Q: A tryptophan sits on a helix at this binding site. What protein does it belong to, and what is the binder?

A: The target is a DUF4145 domain-containing protein from Streptomyces, possibly just one domain of it. The binder is a helical minibinder of 91 residues. All structures and binding changes here are computed predictions, not experimental observations.

Q: These are the starting sequences.

Target: MKLPDSCPAPVKDRVQDAARVIWADAGSAANRLRSAIEELLTAQKIPRTKLVTRRGPAQVKRRLRLSTQARIEILRSKESEAADLLEAVKWIGNSGSHEGSVTVEDVLNGVVLLEHALHTLYDRRAKDLAKIAKQINNRKGPVRDPKEKTGKR

Binder: MSRFSSSDSAADRRSFTMLERMLEFLEESLEFLEQNEQVNKARIRKVLAEMRAFLKKIENRSSPEMLKDPEFQELLRRIREALDRMERFAS

Co-folded model of the target and the binder:
């Protein structure tokens, strides 16, 4: 599995579970991918509940569970590409429990989409390039090795 | 990642990635099946048929350049070997 080194272990475990159950039922494997999404959202610090204030004179607060889609929408505000990919995996996972016609190809597609989402979220190379870009923008010029000062001021 | 230099097509890259995931799934499945005495042979046959159909679909979609790439051919060989091993569980 080409998961990033910093991929959370619970997410890896759910993907491995999908591989173990696919021989019995592709729908069960798809459900494991849905569980992987939930673990990933938790690792991304997306809340599982929110406080709401009941209407009335007492203004009582209650905790309500957020749906997976609602949690994906929270992620989308900061990671739109990853959120799009996770939504697609969610729809594949949901098909396994209701429509009954999920195939091995559908599960493999879901795994590839999840892998891309994980790379978007945890790929250190992209984050390193963003840091380099910020350094260049802050200097308004290339980052220089002290030994490379030639012809430029 | 550009591990196959014989093709730049996005479809070929997706096919390679899909086959890598397929091989990993097969290897994990074999490990699981080897540890379990009771298996539903009819379901294993069904899954095997789906995996073989998917493999053929990938081969039919792959460019001539990808089909002669040594890394791609080795991946296909390993997948076929894994499928043959799984078939022995369904016999």
């Amino acid at each position: 599995m080409k998961l990033p080194d910093s991929c959370p272990a619970p997410v890896k475990d759910r993907v491995q579970d999908a591989a173990r159950v696919i021989w019995a039922d592709a729908g069960s494997a798809a459900n494991r991918l849905r569980s992987a999404i939930e673990e990933l959202l938790t690792a991304q610090k997306i809340p599982r509940t929110k406080l709401v204030t009941r209407r009335g004179p007492a203004q009582v607060k209650r905790r309500l569970r957020l749906s997976t889609q609602a949690r994906i929408e929270i992620l989308r505000s900061k990671e739109s590409e990853a959120a799009d990919l996770l939504e697609a995996v969610k729809w594949i996972g949901n098909s396994g429990s209701h429509e009954g016609s999920v195939t091995v190809e559908d599960v493999l597609n879901g795994v590839v989409l999840l892998e891309h989402a994980l790379h978007t979220l945890y790929d250190r190379r992209a984050k390193d390039l963003a840091k380099i870009a910020k350094q260049i923008n802050n200097r308004k010029g290339p980052v220089r090795d002290p030994k490379e000062k030639t012809g430029k001021r | 990642m550009s591990r196959f230099s014989s093709s730049d097509s996005a479809a070929d890259r997706r096919s390679f990635t899909m086959l890598e995931r397929m091989l990993e799934f097969l290897e994990e499945s074999l490990e699981f099946l080897e540890q379990n005495e009771q298996v539903n042979k009819a379901r294993i046959r069904k899954v095997l048929a789906e995996m073989r159909a998917f493999l053929k679909k990938i081969e039919n979609r792959s460019s001539p350049e990808m089909l002669k790439d040594p890394e791609f051919q080795e991946l296909l060989r390993r997948i076929r070997e894994a499928l043959d091993r799984m078939e022995r569980f369904a016999s």

How do they meet?

A: The binder's first two helices cover the target's Trp23 and nearby nonpolar residues, including Ala19, Ile22, Val104 and Leu108. Binder Phe25 lies in the middle, while binder Arg21, Glu28 and Lys57 form salt bridges with target Glu115, Arg20 and Glu105, respectively.

Q: Each round mutates the best design so far and is compared with it. What do Arg21Tyr and Glu50Met do?

A: They are predicted to destabilize the complex severely. In the binder's first helix, Arg21 has a salt bridge to target Glu115, and in the second, Glu50 hydrogen-bonds to the backbone of target Val104. Losing these polar links may matter, but the mutant cannot be placed reliably, so the cause is uncertain.

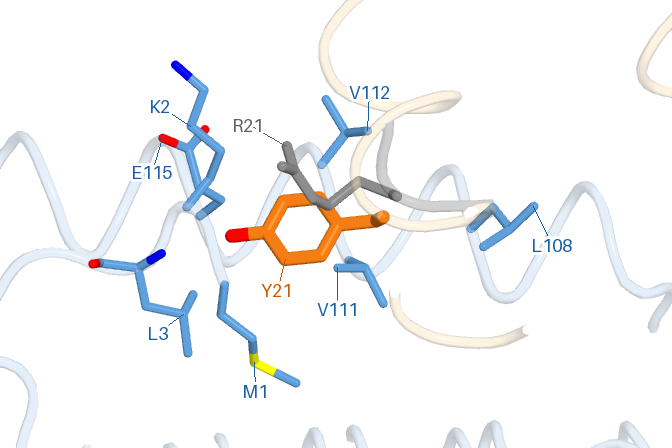
Arg21Tyr is shown near target Val111 and Glu115, with the old side chain gray, the new one orange and target residues blue. These views use one predicted model apiece and draw its polar contacts as dashes; the text counts only contacts that most of the models share.

Q: What about Asn40Leu with Phe54Tyr?

A: Computed binding drops sharply. Binder Asn40, in a loop, only grazes target Trp23, whereas Phe54, in the second helix, rests against target Glu105 and Leu108. An added hydroxyl could be awkward there, but no dependable model of the complex emerges to test that.

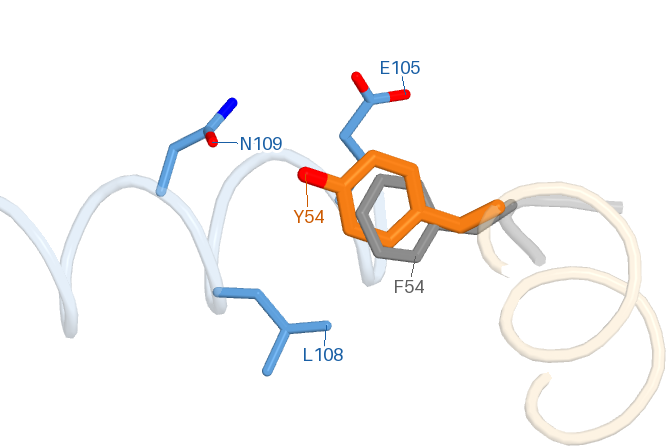
Phe54Tyr is shown with target Glu105, Leu108 and Asn109.

Q: And Met1Phe with Ser29Thr?

A: Computed binding goes down. The binder's first residue stays clear of the target in either form. Ser29, in the first helix, hydrogen-bonds to the backbone of target Ala19, while threonine loses that bond and leans on target Trp23. Binder Phe25 also loses target Ala18, and Phe32 loses target Arg20. The extra methyl group may crowd a close fit.

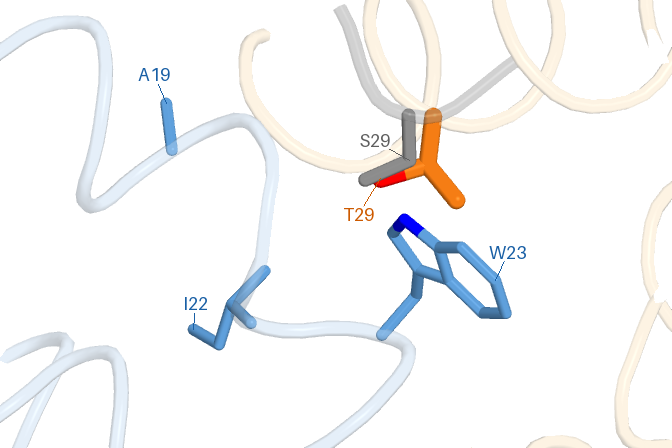
Ser29Thr is shown with target Ala19, Ile22 and Trp23.

Q: What happens with Phe25Met alone?

A: Computed binding is essentially unchanged. The binder's ring touches target Ala18, Ala19, Ile22, Leu108 and Val111, while methionine keeps just Ala19 and Ile22. The shrinking contacts do not explain the tie, though a flexible nonpolar chain may cover enough of the patch. Phe25 stays.

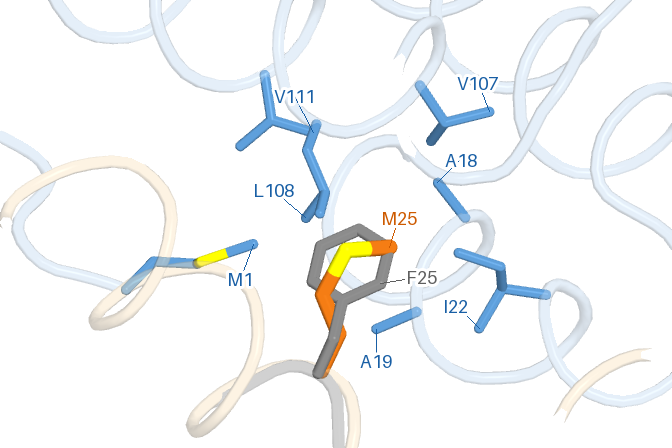
Phe25Met is shown with target Ala18, Ala19, Ile22, Leu108 and Val111.

Q: How does Leu26Ala fare?

A: It is predicted to stabilize the complex and is carried forward. Leu26, in the binder's first helix, has no lasting contact with the target, and alanine only brushes target Trp23. Elsewhere, binder Val47 gains contact with target Val104, and Met51 with target Leu108. Removing bulk plausibly lets the second helix settle closer.

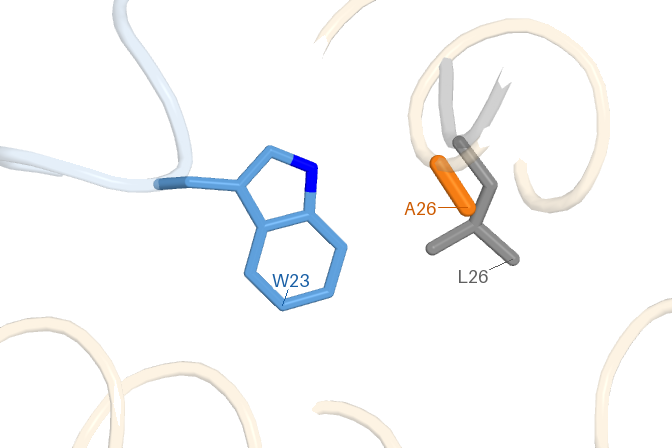
Leu26Ala is shown beside target Trp23.

Q: What about Phe25Met together with Glu28Leu and Leu48Ile?

A: The combination is predicted to destabilize the complex. Binder Met25 again covers less than the ring does. Leu28 gives up glutamate's salt bridge to target Arg20 and hardly reaches target Ala19, while Ile48, in the second helix, loses leucine's contact with target Trp23. Since Phe25Met alone is neutral in the starting design, the other two are likelier causes.

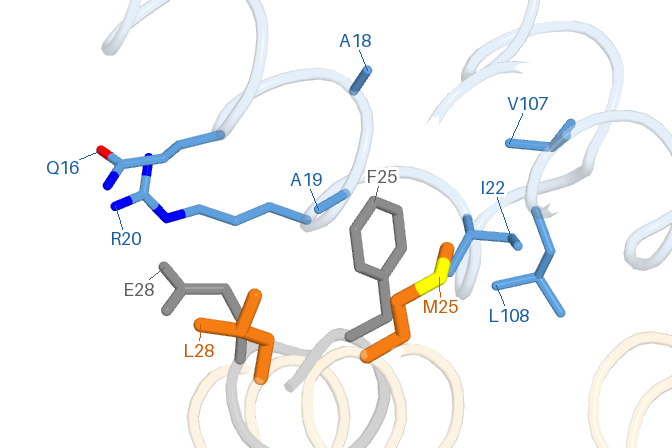
Phe25Met and Glu28Leu are shown with target Ala19, Arg20, Ile22 and Leu108.

Q: And Leu48Phe with Phe54Tyr?

A: Computed binding falls. Despite its size, binder Phe48 has less contact with target Trp23 than leucine does, and Tyr54 meets the same target residues as phenylalanine. Binder Arg43 gains a salt bridge to target Asp25, but Arg21 loses target Lys2 and Phe25 loses target Ala18. Both rounds with Tyr54 fare poorly, although neither isolates it.

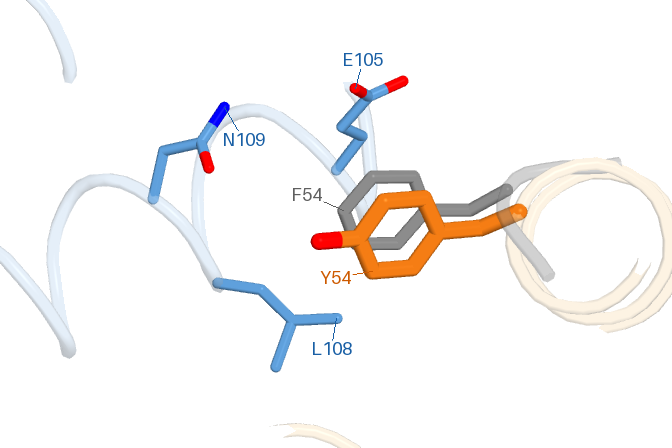
Phe54Tyr is shown beside target Glu105 and Leu108.

Q: What do Glu20Tyr, Glu24Arg and Val47Glu do?

A: A large destabilization of the complex is predicted. Beforehand, binder Glu20 pairs with target Lys2, Glu24 touches target Met1, and Val47 lies against target Trp23 and Val104. The mutant has no trustworthy placement. Burying a charge at position 47 is a reasonable suspect, since those nonpolar neighbors cannot replace the water it would shed.

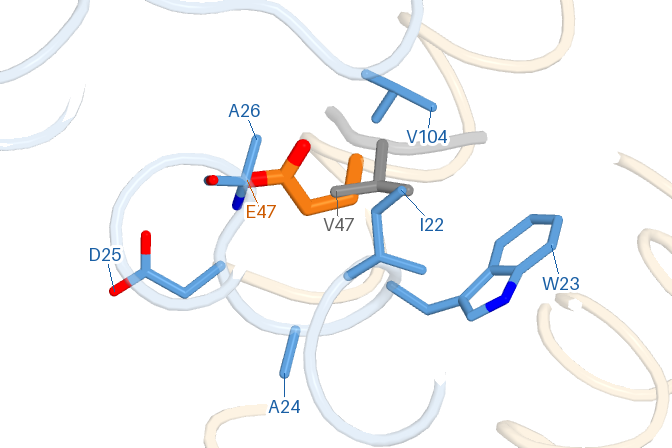
Val47Glu is shown with target Ile22, Trp23, Ala24 and Val104.

Q: How about Glu24Arg with Arg43Met and Leu83Ala?

A: Computed binding goes down. Binder Arg24 only skims target Met1 and Glu115. In the second helix, position 43 trades contact with target Ala24 for Trp23, and in the fourth, position 83 loses its faint touch on that tryptophan. The binder shifts, drawing Phe25 off target Ala18 and Ala19 and onto Trp23. That displacement may be the cost, but it cannot be assigned to one mutation.

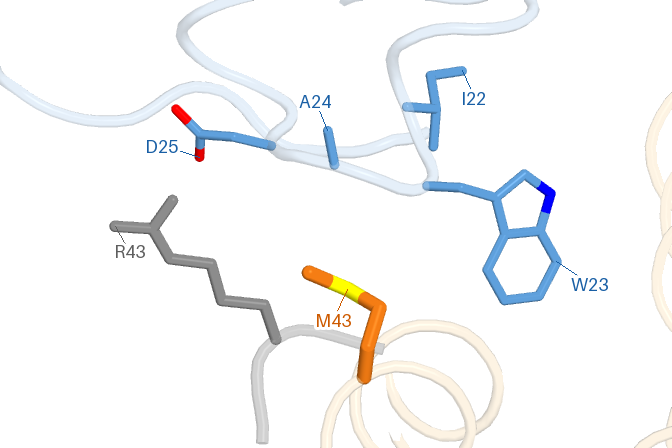
Arg43Met is shown with target Trp23, Ala24 and Asp25.

Q: What follows from Ser29Thr with Glu50Gln?

A: This pair is predicted to destabilize the complex. Binder Gln50 keeps the hydrogen bond to the backbone of target Val104. Thr29 still touches target Trp23 but loses serine's hydrogen bonds to that residue and to the Ala19 backbone. Binder Glu28 also loses its salt bridge to target Arg20. As before, threonine seems to fit less well than serine.

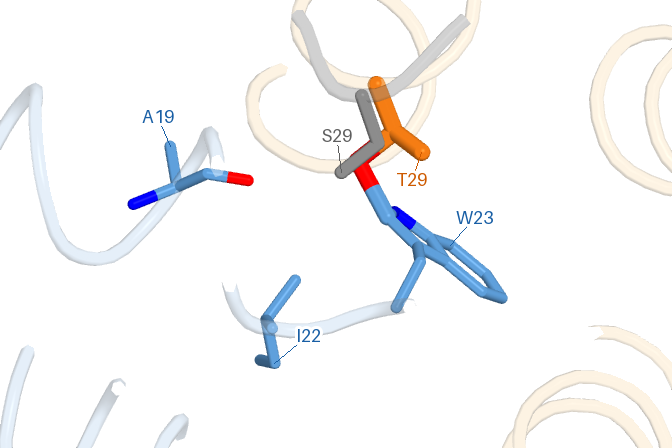
Ser29Thr is shown beside target Ala19 and Trp23.

Q: And Glu20Gln with Met22Ala?

A: Computed binding goes up, and both mutations are kept. In the binder's first helix, Gln20 gives up the salt bridge to target Lys2, while Ala22 retains target Leu108 and adds Trp23. Binder Ala26 now rests on that tryptophan too, though Phe25 loses target Ala18 and Leu108. Small side chains may make room for the indole ring, but the two mutations are not tested separately.

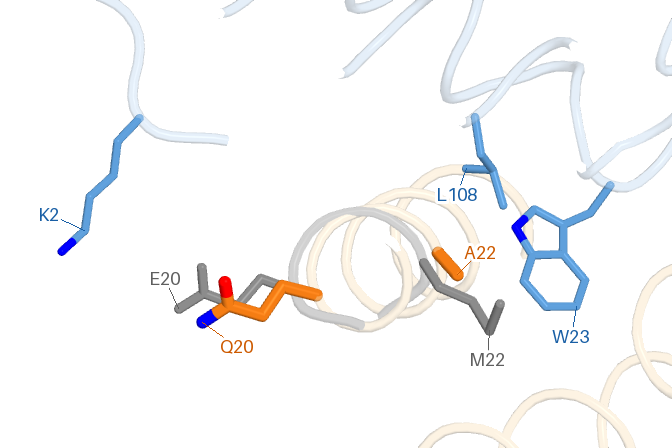
Met22Ala and Glu20Gln are shown with target Lys2, Trp23 and Leu108.

Q: What about Glu50Asn, Lys68Asn and Ser91Asn?

A: They are predicted to stabilize the complex, and all are carried forward. Binder Glu50 touches target Thr103 and bonds to the Val104 backbone, whereas the shorter, neutral asparagine bonds to the backbone of target Trp23. Binder Phe25 also gains target Val15, while Ala22 loses target Leu108. Position 68, in the third helix, and position 91, at the chain's end, stay away from the target, making Asn50 the likeliest, though unproven, contributor.

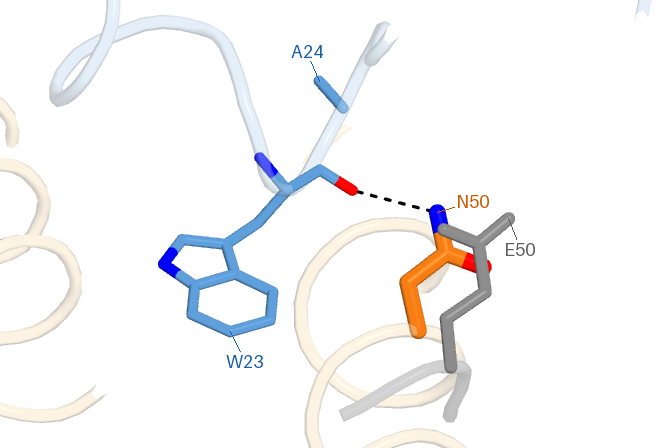
Glu50Asn is shown with target Trp23 and Ala24, with the old binder laid onto the new pose.

Q: How do Met18Val, Glu28Ile and Phe32Asp fare?

A: Computed binding rises, making this the best design so far. All lie in the binder's first helix. Val18 keeps target Leu108 but drops methionine's contacts with Glu105 and Asn109. Ile28 touches target Met1 and Ala19 and gives up the salt bridge to Arg20, while Asp32 forms one where phenylalanine offers only contact. Unlike the round with Glu28Leu, this leaves target Arg20 with an acidic partner, which may explain the difference.

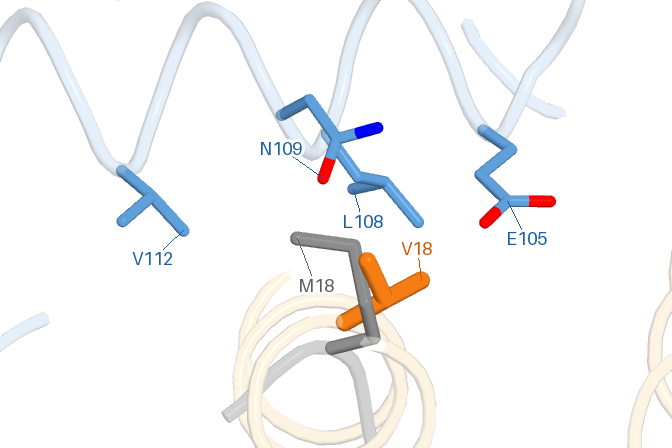
Met18Val is shown with target Glu105, Leu108 and Asn109.

Q: What do Arg21Phe and Arg61Lys do?

A: Computed binding holds about level, so neither is kept. Binder Phe21 exchanges the salt bridge to target Glu115 for contact with target Lys2, Leu3, Val111, Val112 and Glu115 itself. In the second helix, Lys61 preserves arginine's salt bridge to target Glu105. Broader packing may offset the lost charge pair, so a ring at position 21 need not explain the earlier result with Arg21Tyr.

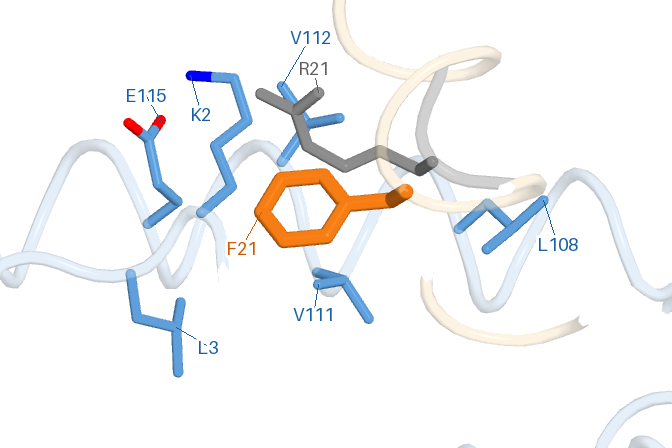
Arg21Phe is shown with target Lys2, Leu3, Val111, Val112 and Glu115.

Q: And Thr17Ala with Arg61Lys?

A: The predicted stability of the complex hardly moves, and the pair is not adopted. In the binder's first helix, alanine touches target Val112 as threonine does, and Val18 picks up target Asn109. Binder Lys61 again pairs with target Glu105. Both substitutions appear to preserve the existing interactions.

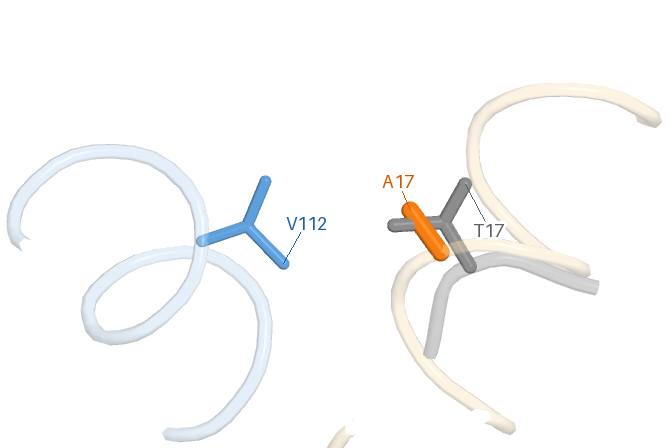
Thr17Ala is shown beside target Val112.

Q: Which design is best overall?

A: The one carrying Met18Val, Glu20Gln, Met22Ala, Leu26Ala, Glu28Ile, Phe32Asp, Glu50Asn, Lys68Asn and Ser91Asn. Its computed binding is far better than the starting design's, and its interface is modelled with confidence.

Final binder: MSRFSSSDSAADRRSFTVLQRALEFAEISLEDLEQNEQVNKARIRKVLANMRAFLKKIENRSSPEMLNDPEFQELLRRIREALDRMERFAN

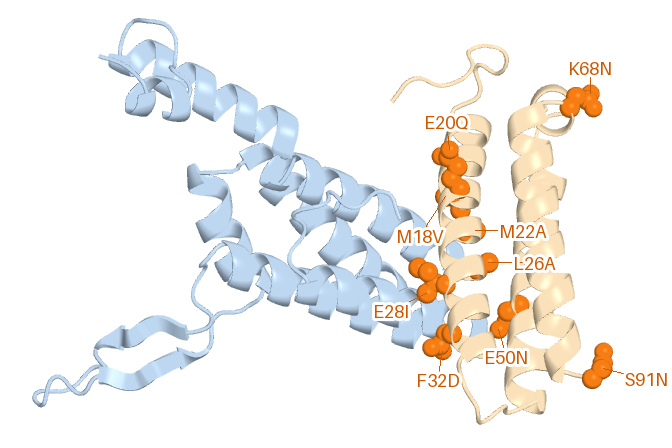
The whole final complex is shown with the target pale blue, the binder pale orange and side chains that differ from the start as orange spheres.

Q: What does this target want from a binder?

A: The predictions favor a nonpolar pocket for target Trp23, lined by binder Ala22, Val47, Met51 and Phe54, with a small side chain at position 26. Binder Phe25 covers the patch around target Ala19, Ile22 and Leu108, flanked by Val18 and Ile28, and methionine at 25 is tolerated in the starting design.

They also favor short polar side chains that reach the target's backbone, with Ser29 bonding to Ala19 and Asn50 to Trp23. Around the edge, binder Asp32 pairs with target Arg20, and arginine or lysine at 61 with target Glu105. Position 21 accepts either arginine's salt bridge to target Glu115 or phenylalanine's packing.

The predictions argue against bulk at binder position 26. More tentatively, because these changes come only in combinations, they disfavor threonine at 29, a charge at 47, replacing Leu48, tyrosine at 54, arginine at 24 and leaving target Arg20 without an acidic partner.